# Editing a minibinder against a CoA pyrophosphatase

The surface covered by the binder combined a strand face rich in nonpolar side chains with a neighbouring helix and nearby loops, dotted with arginine and lysine. It belonged to a CoA pyrophosphatase from an unclassified member of the Caldilineaceae, possibly one domain of a larger protein. All structures and changes in binding described here were computed, and none was measured.

Target sequence: MAPDPRRNNPDRQRRPLRQAGVLFLFYARDGHVHLPFIERPRYDGPHSGQIALPGGKREVGDPDLAATAVRETGEEIGVLGSYIRVLGQLTPVYIPNSHYMVTPSVGLMSAVPAFRPDPAEVKAVLECPLALLLDPACRKREIWNIGNLDVNVPFFHVGEHRIWGATAMMLAHLRVKFGRTVAAAGKNP

Starting binder sequence: MELSEEDQEANDELEEELKPVIKDFGKLTEKDLYDVIKELYGDDLSPKEFKKAYKALSKYFGIPLN

Co-folded model of the target and the binder:
């Protein structure tokens, strides 16, 4: 019986997958649904000033990635978790550069939020009307020079900010699902 | 921090819209990926550009190539 070298040889080169949780946090104000994004502080380093969803790395005490998302949201922008009802989780996105699996959760506020951004983590909270993010007019593309290559970068344009990268991918997936829901509701032409 | 009646109505409407959307997010299909590419880039990618985007995004979303 010849031994199968893969049977008792675990992948010793495999590094542990890191996990992060982020939150699509919906709240109503003045009859209109909004959600917050976070502008990261500017500093000397990569990703300075990026627009992201609230969230962060999973910690030992988090029972799941929804708990991670809610805890990090509270730490970053001061929203109490008791006011957040988590409705579910969305398809994770893998980020090769950092070896992170990012799991978005969807939450709904039971109260009007009073954001208290932590300046160490957050330069500003960008409160975005959902209707603006669902409007096709916010979808843009531009040529960016990245590493001496011209790259056609898709993004969502909100005020003076560009939402791109992993955040844009998650948002695009959400927009696809809302588009199907709107099409189904309008079945009576 | 009480919600007005108007805001509670907006919340209730959004929750009803989200329920089927969230329930459907468990697996992202190849059809969903085509739709995501169109949502990100628009409808005017060349076939070569589309193939490149599809390959990259399938990796990000964990969809097997085939």
């Amino acid at each position: 019986m010849a031994p199968d070298p893969r049977r008792n040889n675990p992948d010793r080169q495999r590094r542990p997958l890191r996990q992060a949780g982020v939150l699509f946090l919906f709240y109503a104000r003045d009859g209109h649904v909004h959600l917050p994004f976070i502008e990261r502080p500017r500093y000397d380093g990569p990703h300075s000033g990026q627009i992201a969803l609230p969230g962060g790395k999973r910690e030992v005490g988090d029972p799941d990635l929804a708990a991670t998302a809610v805890r990090e949201t509270g730490e970053e922008i001061g929203v109490l978790g008791s006011y957040i009802r988590v409705l579910g989780q969305l398809t994770p996105v893998y980020i090769p550069n950092s070896h992170y699996m990012v799991t978005p959760s969807v939450g709904l506020m039971s109260a009007v939020p009073a954001f208290r951004p932590d300046p160490a983590e957050v330069k500003a909270v960008l409160e975005c009307p959902l209707a603006l993010l669902l409007d096709p007019a916010c979808r843009k593309r531009e040529i960016w020079n990245i590493g001496n290559l011209d790259v056609n970068v898709p993004f969502f344009h909100v005020g003076e900010h560009r939402i791109w990268g992993a955040t844009a991918m998650m948002l695009a997936h959400l927009r696809v699902k809302f588009g199907r829901t709107v099409a189904a509701a309008g079945k009576n032409p | 921090m009480e919600l007005s009646e108007e805001d509670q109505e907006a919340n209730d409407e959004l929750e009803e819209e989200l329920k089927p959307v969230i329930k459907d997010f468990g697996k992202l299909t190849e059809k969903d990926l085509y739709d995501v590419i169109k949502e990100l880039y628009g409808d005017d990618l060349s076939p070569k550009e589309f193939k490149k985007a599809y390959k990259a995004l399938s990796k990000y979303f964990g969809i097997p190539l085939n």

The 66-residue binder had three helices. The first lay across the target's strands, the second ran beside the target helix containing Ala172 and His173, and the third reached target Tyr94 and Met169. Each design below was made from, and compared with, the best sequence up to that point, called the parent sequence.

## Leu40Ser

Predicted affinity fell sharply with Leu40Ser. In the binder's second helix, leucine had nestled against target Pro154, Phe156, Ala168 and Ala172, whereas serine reached only Pro154. Binder Glu39 also lost its nonpolar contacts with target Ala172 and Arg175. A small polar side chain probably left this hydrophobic patch poorly covered.

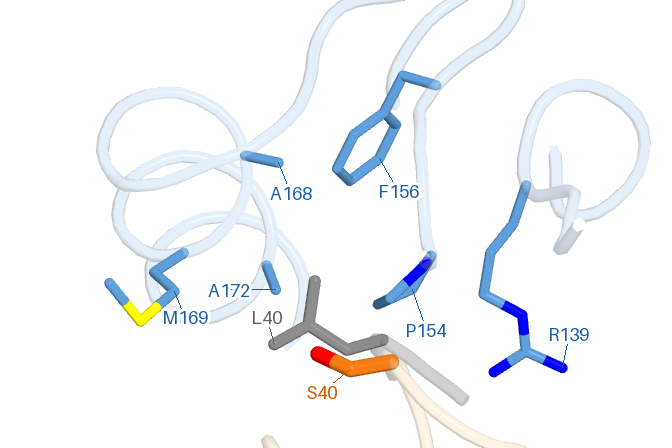
Leu40Ser near target Pro154, Phe156, Ala168 and Ala172, with the old side chain gray, the new one orange and target residues blue. Here and below, any dashes link polar atoms that lie close in one sampled model; the text goes by what most predictions agree on, which may be fewer bonds.

## Glu39Trp

Glu39Trp lowered predicted affinity. The second-helix glutamate had formed a salt bridge with target Arg175. Tryptophan gave that up and spread over target Leu134, Pro136, Arg139 and Phe156, while binder Val36 lost touch with target His173. The bulky ring may have disturbed the seating of the helix despite its wider reach.

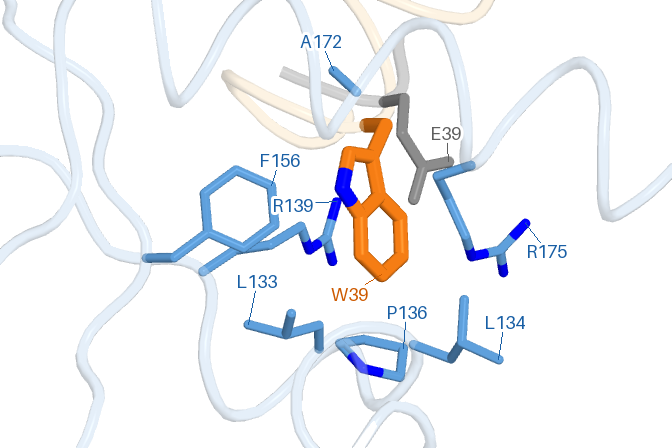
Glu39Trp among target Leu134, Pro136, Arg139, Phe156 and Arg175.

## Val36Asn

With Val36Asn, predicted affinity also fell. Valine, in the second helix, had rested against target His173, and asparagine kept that contact while adding a hydrogen bond. The bond perhaps failed to repay the cost of stripping water from an amide.

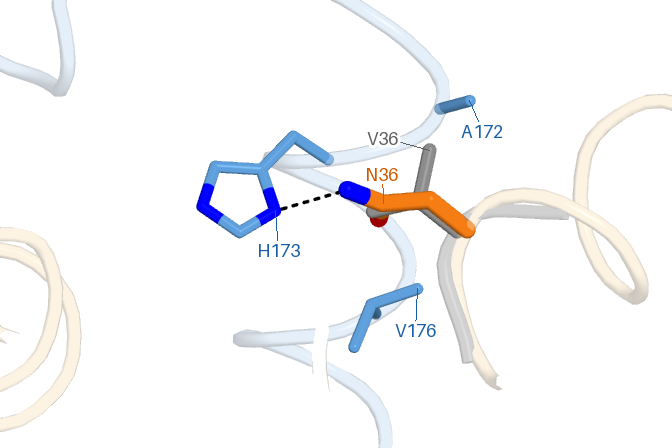
Val36Asn beside target Ala172, His173 and Val176.

## Leu14Asn and Phe25Ile

Together, Leu14Asn and Phe25Ile brought a large fall in predicted affinity, and the binder adopted a different pose. First-helix Leu14 had sat against target Phe26, Val33 and Phe178, but asparagine found no lasting partner. In the following loop, Phe25 had met target Leu90, His173, Leu174 and Lys177, whereas isoleucine lay by Leu87, Gly88, Val106 and Phe178. Losing a hydrophobic anchor could explain the shift, though neither edit was tested alone.

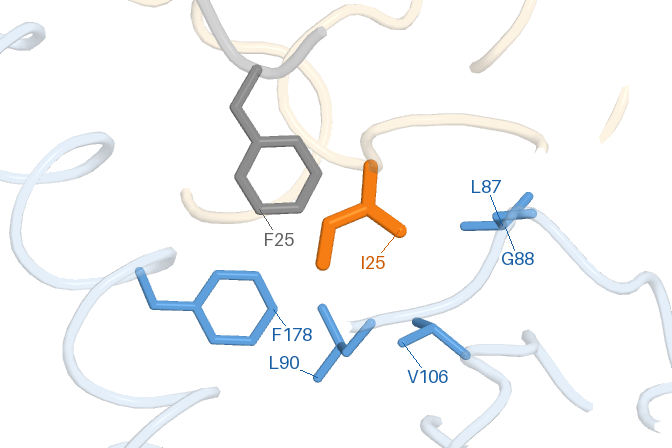
Phe25Ile near target Leu87, Gly88, Val106 and Phe178, with the old binder laid onto the new pose.

## Tyr60Phe

Tyr60Phe left predicted affinity about level and was not kept. This third-helix position retained its backbone hydrogen bond with target Tyr94 and its contact with Met169, while the ring traded target Pro96 for Val93, Ile95, Ala166 and Met170. The hydroxyl appeared dispensable.

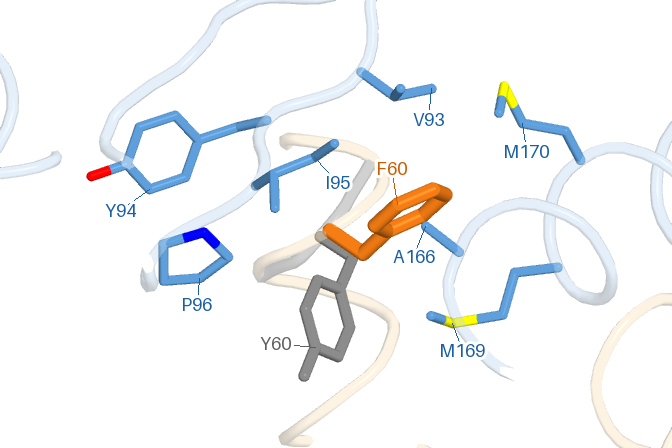
Tyr60Phe among target Val93, Tyr94, Ile95, Pro96 and Met169.

## Leu40Lys and Gly42Leu

Predicted affinity fell steeply when Leu40Lys was paired with Gly42Leu. The complex could not be modelled reliably, so the new contacts were unknown. Lysine put a charge where leucine had covered the patch around target Phe156, and leucine replaced a flexible loop glycine that had only grazed target Arg139. Either edit could have been responsible.

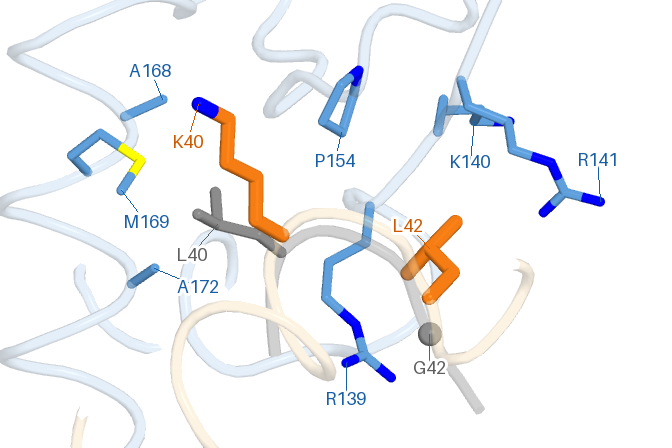
Leu40Lys and Gly42Leu with target Arg139, Arg141, Pro154 and Ala172.

## Asp35Phe

Asp35Phe produced a fall in predicted affinity. The second-helix aspartate had touched target Val176 and formed a salt bridge with Arg180. Phenylalanine leaned against both but could not pair with the charge, suggesting that an acid suited this spot better than a ring.

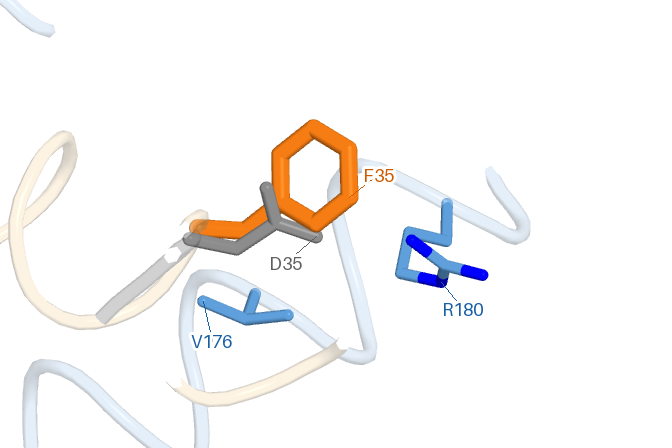
Asp35Phe beside target Val176 and Arg180.

## Asp44Glu

Predicted affinity scarcely moved with Asp44Glu, and the parent sequence stayed. Both acids formed a salt bridge with target Arg141 from the loop after the second helix, which apparently accommodated the extra length.

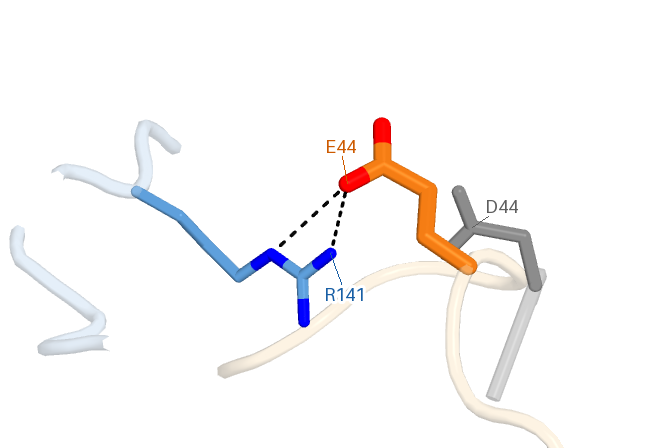
Asp44Glu beside target Arg141.

## Tyr41Leu

For Tyr41Leu, predicted affinity fell. At the end of the second helix, leucine preserved the backbone hydrogen bond to target Arg141 and the contact with Pro154, but lost tyrosine's packing against Arg141. A flat ring can lie along an arginine side chain, which a branched leucine probably did less well.

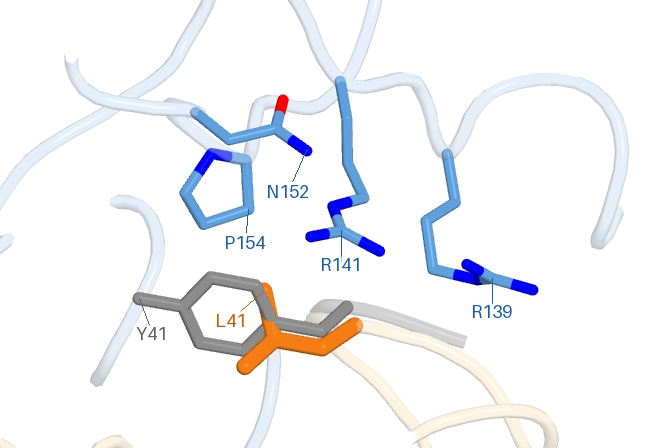
Tyr41Leu near target Arg141 and Pro154.

## Ile22Val

Ile22Val raised predicted affinity and became the parent sequence. At the end of the first helix, valine touched target Leu87, Gly88 and Val106, just as isoleucine had. Nearby, binder Pro20 gained contact with target Thr181, and binder Asp24 lost its salt bridge with target Lys177. The smaller side chain may have let the helix settle differently, but the contacts gave no clear explanation.

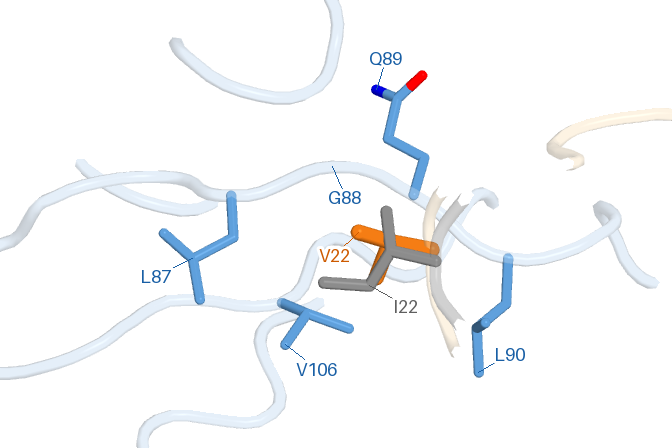
Ile22Val against target Leu87, Gly88 and Val106.

## Leu14Ile

Predicted affinity rose again with Leu14Ile, which joined Val22 in the parent sequence. Isoleucine stayed against target Phe26, Val33 and Phe178 but gave up a contact that leucine by then made with Leu108. Its shape may have fitted this hydrophobic cluster better, although the contacts alone did not account for the gain.

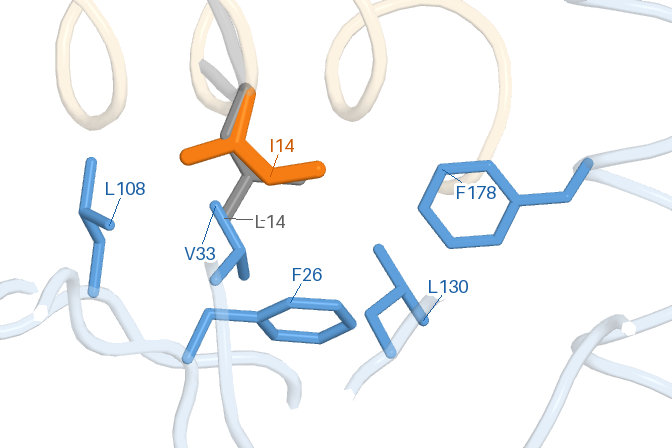
Leu14Ile among target Phe26, Val33, Leu108 and Phe178.

## Ile14Thr and Glu15Pro

The pairing of Ile14Thr with Glu15Pro sent predicted affinity far down and changed the pose. Position 14 left its hydrophobic cluster for target Met101. Position 15 lost its salt bridge with target Arg85 and its contact with Leu108, ending up by Tyr94. Threonine is more polar than isoleucine and proline disrupts helices, so both could have unsettled the first helix.

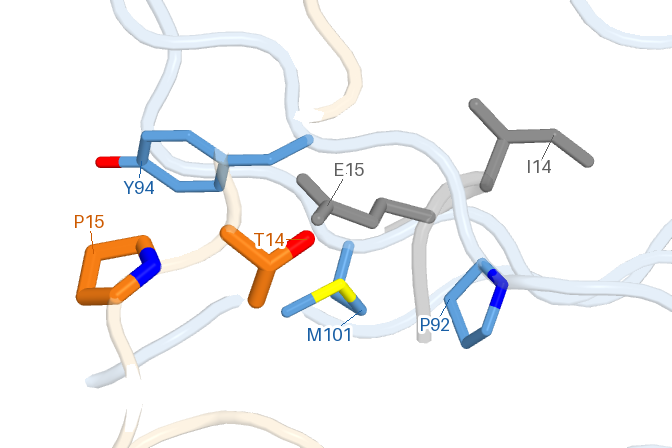
Ile14Thr and Glu15Pro near target Tyr94 and Met101, with the old binder laid onto the new pose.

## Glu39Leu

Glu39Leu made little difference to predicted affinity and was set aside. Leucine lost the salt bridge but still touched target Ala172, Arg175 and Val176, and added contact and a backbone hydrogen bond with Arg139. Binder Leu40 lost target Phe156 and Ala168, and binder Val36 lost target His173. Gains and losses may have cancelled, and the lost salt bridge alone seemed an unlikely explanation for tryptophan's earlier result.

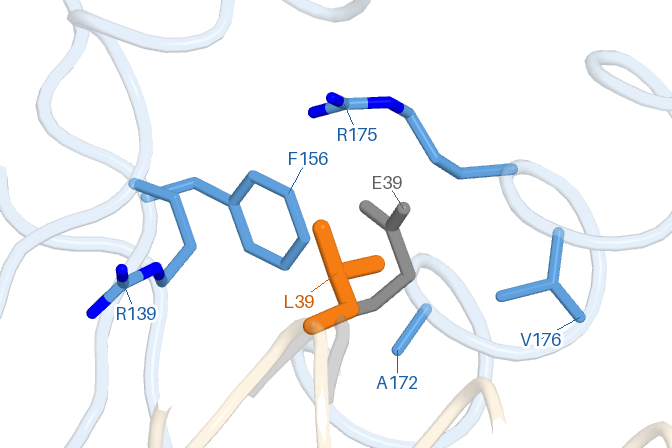
Glu39Leu near target Arg139, Ala172, Arg175 and Val176.

## Phe25Gly and Lys31Glu

Combining Phe25Gly with Lys31Glu gave a rise in predicted affinity, and both entered the parent sequence. By this stage Phe25 only brushed target Gln89 and Leu90, as did its replacement. In the second helix, Lys31 had sat close to the similarly charged target Arg180, while glutamate made no persistent contact. Relief of repulsion, a more flexible loop, or both could have helped.

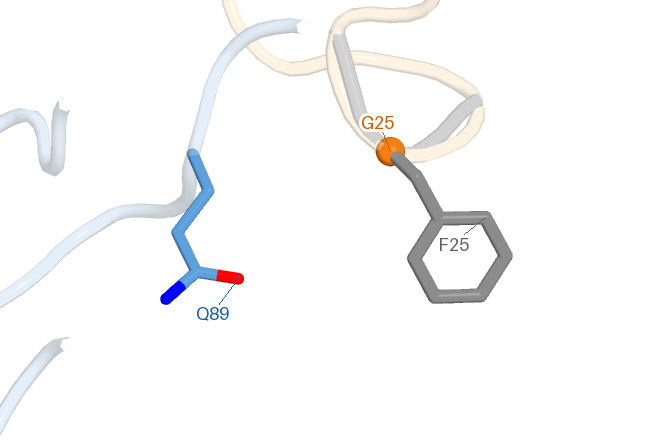
Phe25Gly beside target Gln89.

## Glu17Lys

Predicted affinity held roughly steady with Glu17Lys, which was not retained. The first-helix glutamate had only skimmed target Phe178, and lysine made similarly faint contact with Phe178 and Thr181. Charge seemed to matter little at this peripheral position.

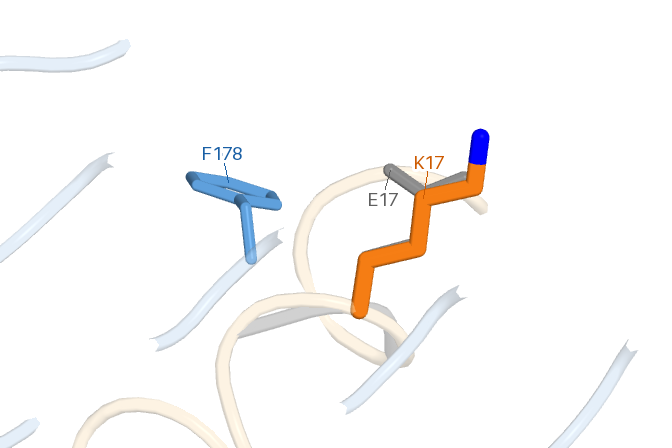
Glu17Lys near target Phe178.

## The resulting binder

The best design carried Leu14Ile, Ile22Val, Phe25Gly and Lys31Glu. Its predicted affinity was far above that of the starting binder, and its interface was modelled with confidence. In the loop following the first helix, Gly26 and Leu28 now made backbone hydrogen bonds to target Thr91.

Final binder sequence: MELSEEDQEANDEIEEELKPVVKDGGKLTEEDLYDVIKELYGDDLSPKEFKKAYKALSKYFGIPLN

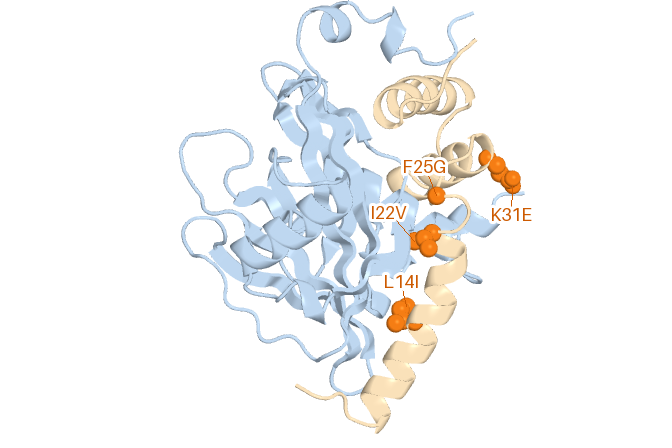
The whole final complex, with the target pale blue, the binder pale orange and the side chains that differ from the start as orange spheres.

## What this target wants from a binder

The predictions favored branched nonpolar side chains on the strand face: Ile14 against target Phe26, Val33 and Phe178, and Val22 against target Leu87, Gly88 and Val106. Leu18 lay between them, though it was never edited. Along the second helix, they favored valine at 36, leucine at 40 over the patch around target Phe156, and tyrosine at 41 against target Arg141. Either tyrosine or phenylalanine served at 60.

Near the target's arginines, aspartate was preferred to phenylalanine at 35, either acid suited 44, and leucine matched glutamate at 39. Gly25 and Glu31 were favored as a pair.

The predictions argued against polar replacements at 36 and 40, bulky rings at 35 and 39, and leucine at 41. Paired edits that made position 14 polar, one of them also placing proline at 15, displaced the binder. Added contacts were an unreliable guide, since the single edits that raised predicted affinity were small changes of shape at positions already hydrophobic.